# A minibinder for nitrogen regulation protein C, mutation by mutation

The target, nitrogen regulation protein C from Marinilabiliaceae: MELPDKKIQVGIVARQFLYRLGIKTILSVIGIEPEIKEFSGTRQLKSFLMGNSCLDYALLSEDVFDKDAAIGIHELKSCCPTIKLMVIGKAIIPNCPCNKFILHADNQKEVLDKLQEFFFESDDDDKPEEQSAILSEREIDVLKNVALGFSNKQIADNLFISVNTVITHRKNITEKLGIKTIAGLTVYAIMNEIIYPDDVKF

The starting 86-residue minibinder: SDEDEEEKEELIEAIIQLMVELLELLVEQLKNAPDEEEKERVEERVEEFKELLREAVKVIRSNNGSYDVLQEYYDEFQDMIEKFRN

Co-folded model of the target and the binder:
């Protein structure tokens, strides 16, 4: 379950000392014992990686990039393809191959949850935080059936649950997505590849 | 923030809203079709919508479409709504 043989190698990349200290403090709170390397910029990090040293993880402030963060992340991945990268900034960067984002607006719970996911969970879930993380597996099954045009009774039969359970799931889906219409839910399902346009019943 | 990316995101949201409006329009037309002849006409409209939808979803999900390409899809969905409303 746990693999303790070697200390996790973590890079912290930020221009300001206090920012790096804050990141180090948060890492101590989540209960990992990393070997930490600090860098004031991506140039210094890249030099370190090119010297045949590699890191398991790096956390980077967005301000260390010269306005081309996605390019900078791509270059770092080229130097060390196994590195997992987190960016801390104002917004999610589109088309960025980084593994996780922490936003300045995130509260303490959100930050800790994202750090837990970054260090302790999955390889194959390294895409931007998006729609499927909001709905449970059962909610996705119900949404699919709604988008396919099934009634609550048919959904209950298809999923082997009660009609009341279907109604509860639909209420939760509506609340989580902020989408109240069947047409809106159907387009949402299409945009997220839960169903395909040919599956839509009129 | 990048103004060009923000404008593309707003355009994508507008396209999605047109998709929803068109879906609602066609559902109502099929429900209210008075005979089999009109039902067949609406079903042809549905197939046109599905084809455009399939193409547009691919472009939007790939996030490689230029603003001009996205604008063309917006115009196509808008034209389709106007055509089908009479």
């Amino acid at each position: 379950m746990e693999l303790p043989d070697k200390k996790i190698q973590v890079g912290i990349v930020a221009r300001q000392f206090l920012y790096r200290l804050g990141i180090k403090t948060i890492l101590s709170v989540i209960g990992i014992e990393p070997e930490i390397k600090e860098f004031s910029g991506t140039r210094q990090l890249k030099s370190f990686l090119m010297g045949n040293s590699c890191l398991d993880y790096a956390l980077l402030s967005e301000d260390v990039f010269d306005k081309d963060a996605a390019i900078g992340i791509h270059e770092l991945k080229s130097c060390c393809p196994t590195i997992k990268l987190m960016v801390i900034g104002k917004a999610i960067i589109p088309n960025c191959p980084c593994n996780k984002f922490i936003l300045h607006a995130d509260n303490q719970k959100e930050v800790l949850d994202k750090l837990q996911e970054f260090f302790f969970e999955s390889d194959d879930d390294d895409k931007p935080e998006e729609q499927s993380a909001i709905l449970s597996e059962r909610e996705i099954d119900v949404l699919k059936n709604v988008a396919l045009g099934f009634s609550n009774k048919q959904i209950a039969d298809n999923l082997f649950i009660s009609v009341n359970t279907v109604i509860t799931h639909r209420k939760n889906i509506t609340e989580k997505l902020g989408i109240k219409t069947i047409a809106g839910l159907t387009v949402y399902a299409i945009m997220n590849e839960i169903i395909y346009p040919d599956d839509v019943k009129f | 923030s990048d103004e060009d990316e923000e404008e593309k995101e707003e355009l994508i949201e507008a396209i999605i809203q047109l998709m929803v409006e068109l879906l609602e329009l066609l559902v109502e037309q099929l429900k209210n079709a008075p005979d089999e002849e009109e039902k067949e006409r609406v079903e042809e409209r549905v197939e046109e919508f599905k084809e455009l939808l399939r193409e547009a979803v691919k472009v939007i999900r790939s996030n490689n479409g230029s603003y001009d390409v996205l604008q063309e899809y917006y115009d196509e969905f808008q034209d389709m709504i106007e055509k089908f409303r009479n």

The binder's first two helices cover a largely hydrophobic target surface: A183, G184, T186, V187, I190 and M191 on a helix, then P197, V200 and F202, with acidic E193 and D198 alongside. All structures and binding effects here are computed, not measured.

Each candidate is compared with its parent, the best design so far. Mutated positions always belong to the binder, and residues numbered above 180 to the target.

## 1. E24L+L26H+L30F+K50F

E24 touches A183, while L26, L30 and K50 surround F202. K50 also hydrogen-bonds to the V200 backbone.

This variant's predicted binding is far weaker than the parent's. No reliable complex emerges, but phenylalanine cannot make lysine's side-chain hydrogen bond, and the new rings may crowd F202.

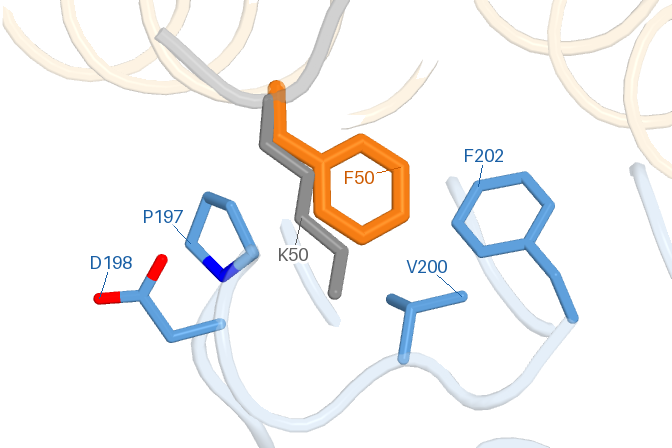
K50F laid onto the parent's pose near P197, D198, V200 and F202, with the old side chain gray, the new orange and the target's residues blue. Here and below, any dashes link polar atoms that lie close in one sampled model; the discussion ignores those that don't recur across predictions.

## 2. L26M+L30G+N63D

Both leucines contact F202; N63 sits in a loop without a steady partner.

If we introduce these mutations, predicted binding holds steady. M26 still meets F202, G30 and D63 make no lasting contact, and K50 loses its hydrogen bond to V200. Neither that bond nor a side chain at 30 appears indispensable.

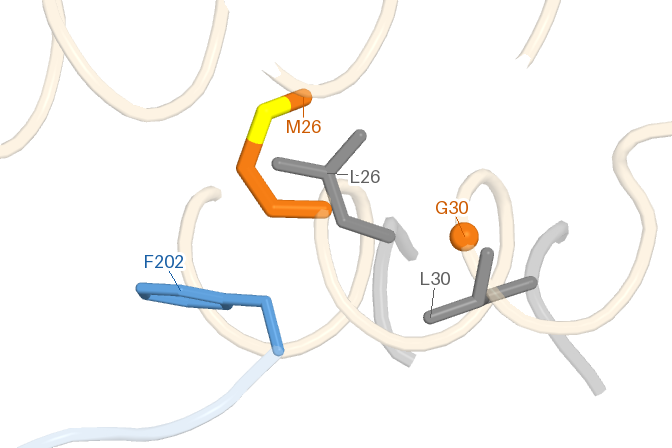
L26M and L30G beside F202.

## 3. M19W+L23N+E24M

M19 rests against V187 and M191, L23 against A183, T186 and F202, and E24 against A183.

Following these changes, the binder is expected to hold the target far less tightly. Its placement is uncertain. Asparagine may be too polar for the hydrophobic center, or tryptophan too bulky.

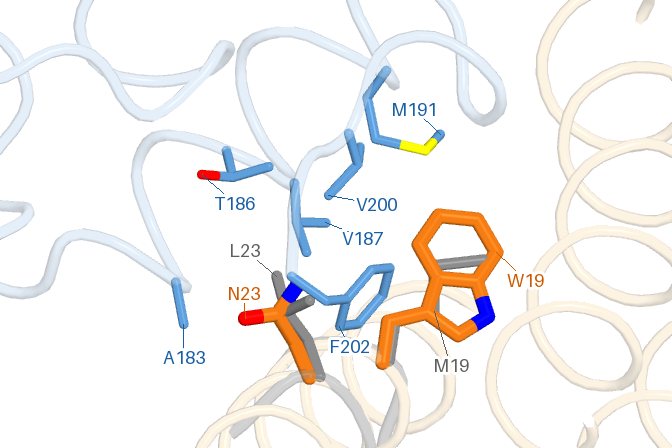
L23N and M19W on the parent's pose, with A183, T186, V187, M191, V200 and F202.

## 4. I16L+V20A+K50E+R61H

I16 touches M191, and V20 covers A183, G184 and V187. K50 and R61 hydrogen-bond to the backbones of V200 and M191, respectively, and R61 forms a salt bridge with E193.

The verdict from modelling is much worse binding. There is no trustworthy pose, but replacing two positive side chains near the target's acidic residues is a plausible cause.

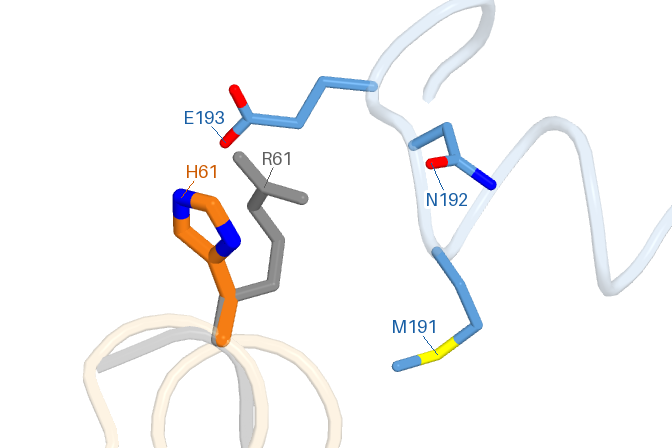
R61H on the parent's pose, near M191, N192 and E193.

## 5. V20L+L30V+F49M+N63L

V20 faces A183, G184 and V187, L30 and F49 flank F202, and N63 has no regular contact.

Computed binding here falls far below the parent's, with no dependable arrangement of the chains. Leucine may not fit opposite the small A183 and G184, although the other mutations could contribute.

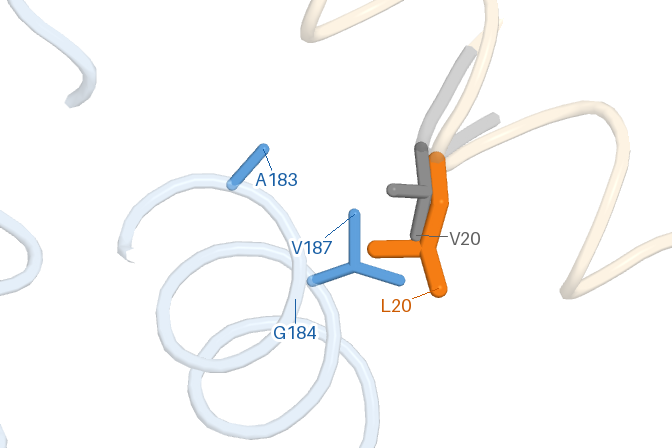
V20L on the parent's pose, facing A183, G184 and V187.

## 6. L26F+V57I+I60V

L26 contacts F202, V57 touches I190 and M191, and I60 meets M191.

With these mutations, we see looser predicted binding. F26 and V60 keep their partners, I57 trades M191 for P197, and R61 now leans on M191. The fit around M191 may be sensitive to small changes in shape.

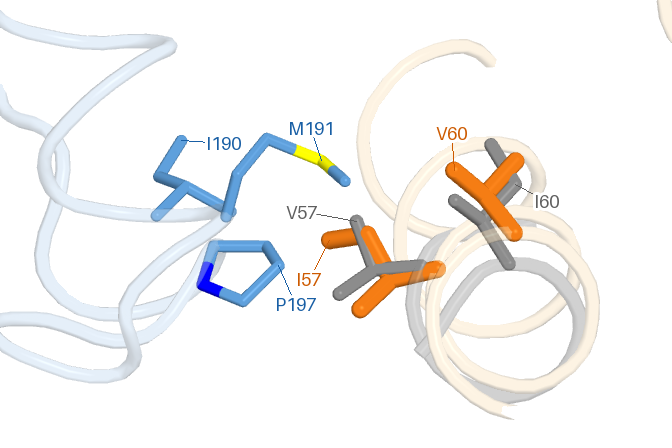
V57I and I60V near I190, M191 and P197.

## 7. E7R+E13R+I16Q

On helix 1, E7 and E13 have no steady target contact, while I16 touches M191.

After these changes, the binder is predicted to bind more tightly, and it becomes the parent. Q16 retains M191 and neither arginine finds a lasting partner, so contacts do not explain the gain. Making this acidic binder less negative may ease repulsion from E193 and D198.

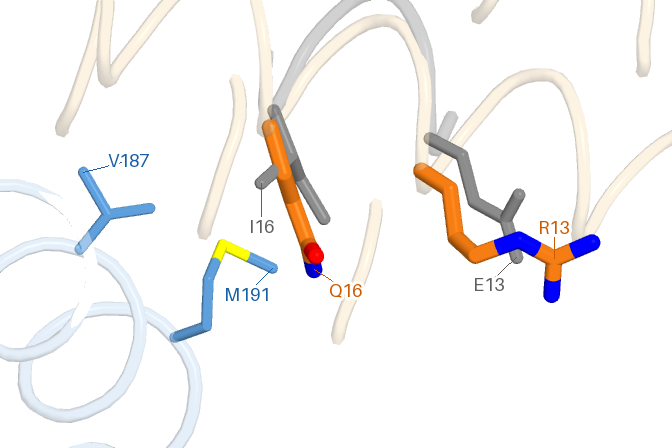
I16Q and E13R, with V187 and M191.

## 8. D2N+L53M+D75R+E82K

L53, on helix 2, now lies against I190 and P197. D2, on helix 1, and D75 and E82, on helix 3, lack steady target contacts.

This variant comes out as a better binder in the prediction and is carried forward. M53 keeps both partners, and the others gain none. Flexible methionine may fit better, or the further loss of negative charge may help.

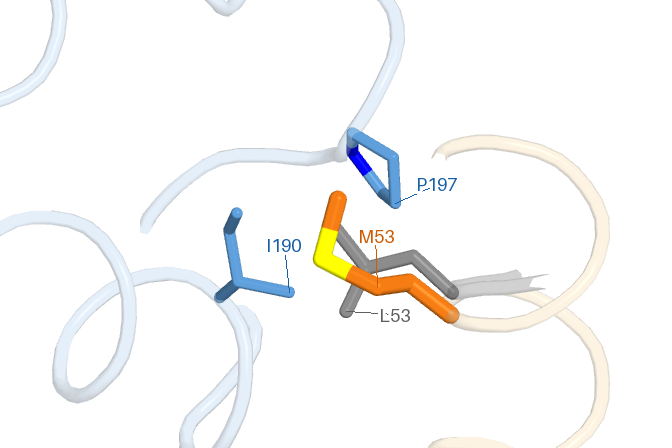
L53M against I190 and P197.

## 9. Q16I+L23I+R54S+R61K

Q16 touches M191, and L23 meets A183, T186 and F202. R54 contacts P197 and pairs with D198; R61 now contacts N192 and pairs with E193.

Predicted binding is much weaker than the parent's. I23 keeps its partners, but I16 only grazes V187 and M191, and M19 loses M191. S54 still touches P197, and K61 hydrogen-bonds to the M191 backbone, yet both salt bridges disappear, a likely source of the decline.

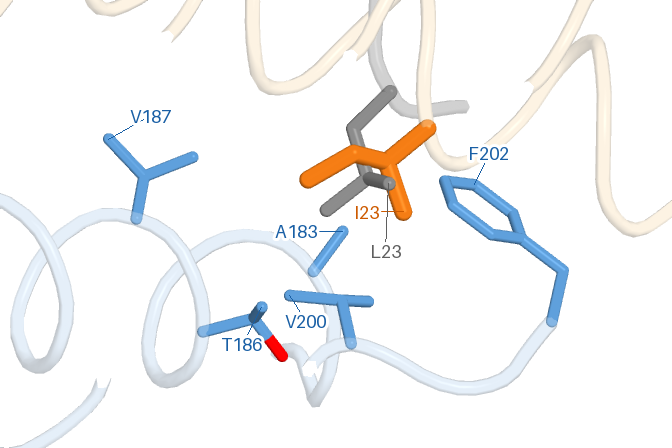
L23I among A183, T186, V187, V200 and F202.

## 10. L23M+M53I+R61N

L23 sits against A183, T186 and F202, M53 against I190 and P197, and R61 bridges to E193.

Introducing these gives far looser modelled binding, and the pose is unresolved. Asparagine cannot form the salt bridge, though reshaping two hydrophobic contacts may also matter.

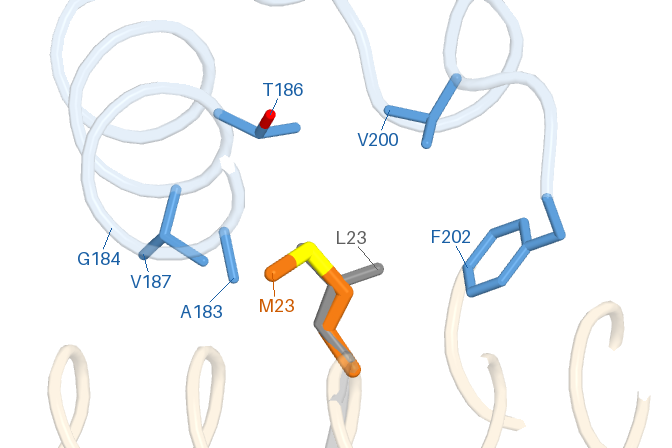
L23M on the parent's pose, with A183, G184, T186, V187, V200 and F202.

## 11. V46K+K50R+R54M+R61L

V46 touches F202, and K50 lies along P197, D198 and F202. R54 and R61 pair with D198 and E193.

With these in place, the binder is expected to grip far less tightly. No convincing complex is found. Methionine and leucine cannot complement the acidic residues, and lysine at 46 may disturb the packing around F202.

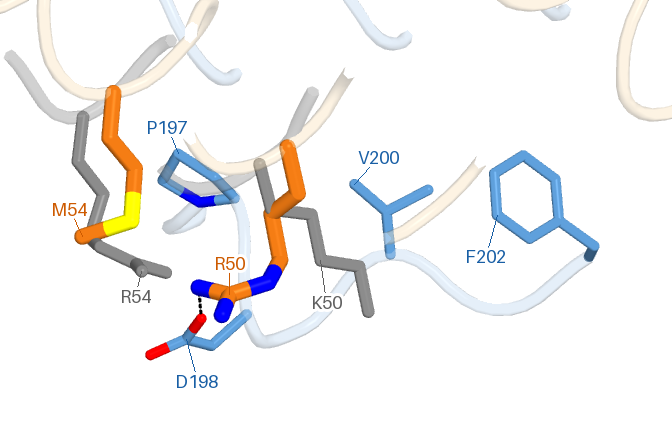
K50R and R54M near P197, D198, V200 and F202.

## 12. V20A+L23I+L30K+Q71M

V20 covers A183, G184 and V187; L23 meets A183, T186 and F202; L30 touches F202. Q71, on helix 3, has no steady partner.

The upshot is about the same predicted binding, so the parent stays. A20 reaches only A183, I23 and K30 keep their partners, and M71 gains none. Q16 picks up V187, while M19 loses M191 and R61 loses N192. Since V20A and L23I are tolerated here, they probably do not alone explain candidates 4 and 9.

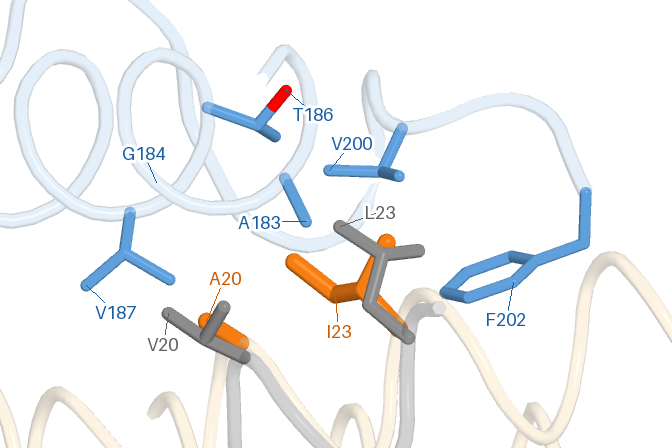
L23I and V20A, with A183, G184, T186, V187, V200 and F202.

## 13. L23I+V27K+L30M

All three original residues, on helix 1, contact F202; L23 also reaches A183 and T186.

Computed binding is stronger than the parent's, and this candidate replaces it. Each new residue keeps those partners. Q16 gains V187, while M19 and V57 lose M191 and R61 loses N192. The long side chains of K27 and M30 may mold around F202, but no single mutation can be credited.

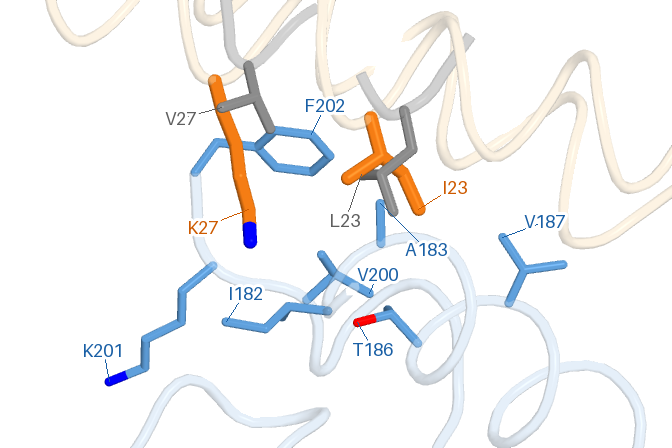
L23I and V27K, with I182, A183, T186, V187, V200, K201 and F202.

## 14. R54K+V57N+I60V

R54 contacts P197 and pairs with D198, V57 touches I190, and I60 touches M191.

Making these substitutions loosens predicted binding. K54 preserves the salt bridge, V60 keeps M191, and N57 hydrogen-bonds to the I190 backbone. N57 and M19 also touch M191. However, the binder's E47 and E51 now lie close to D198, and their repulsion may outweigh these gains. I60V, shared with candidate 6, is another suspect.

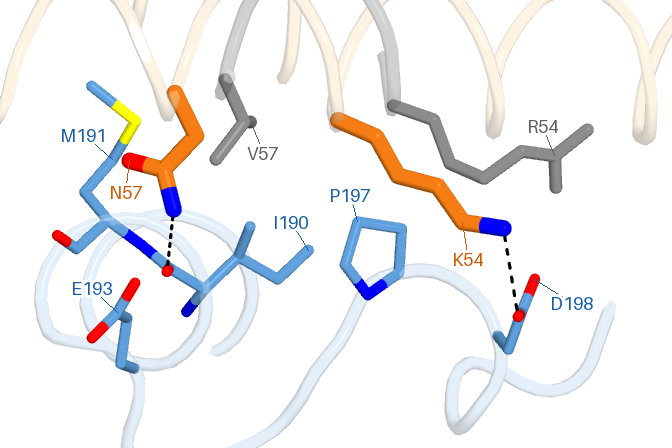
R54K and V57N near I190, M191, E193, P197 and D198.

## 15. V20Y+K27R+V46F+R54E

V20 meets A183 and V187, K27 and V46 flank F202, and R54 pairs with D198.

Following these mutations, the binder is predicted to bind far less tightly, with no credible pose. Tyrosine may overfill the space at 20, and E54 would likely repel D198.

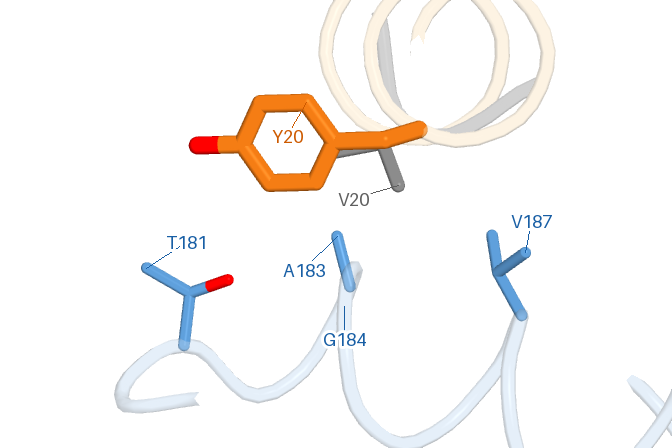
V20Y facing T181, A183, G184 and V187.

## What this target wants

The best design is candidate 13, which also carries the mutations of candidates 7 and 8: SNEDEERKEELIRAIQQLMVELIELLKEQMKNAPDEEEKERVEERVEEFKELMREAVKVIRSNNGSYDVLQEYYREFQDMIKKFRN

Its modelled interface is confident, and its predicted binding is far better than at the start.

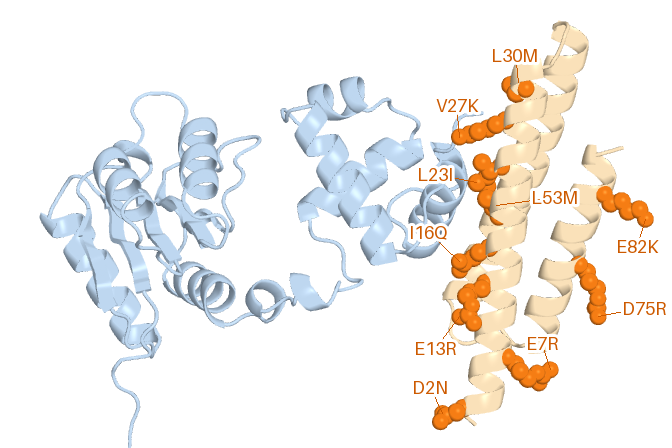
The final complex, with the target pale blue, the binder pale orange and side chains changed from the start as orange spheres.

Because mutations came in groups, each preference is an inference. The predictions favor a hydrophobic center: a small residue at 20, leucine or isoleucine at 23, and M19, M53, V57 and I60 against V187, I190, M191 and P197. Glutamine suits the edge at 16. Positions 26, 27, 30, 46, 49 and 50 enclose F202, with lysine accepted at 27 and considerable latitude at 30.

They also favor keeping K50 by the V200 backbone, R54 opposite D198 and R61 opposite E193, with less negative charge elsewhere. Avoid bulk at 20, new aromatic rings around F202, acidic side chains near D198, and giving up either salt bridge.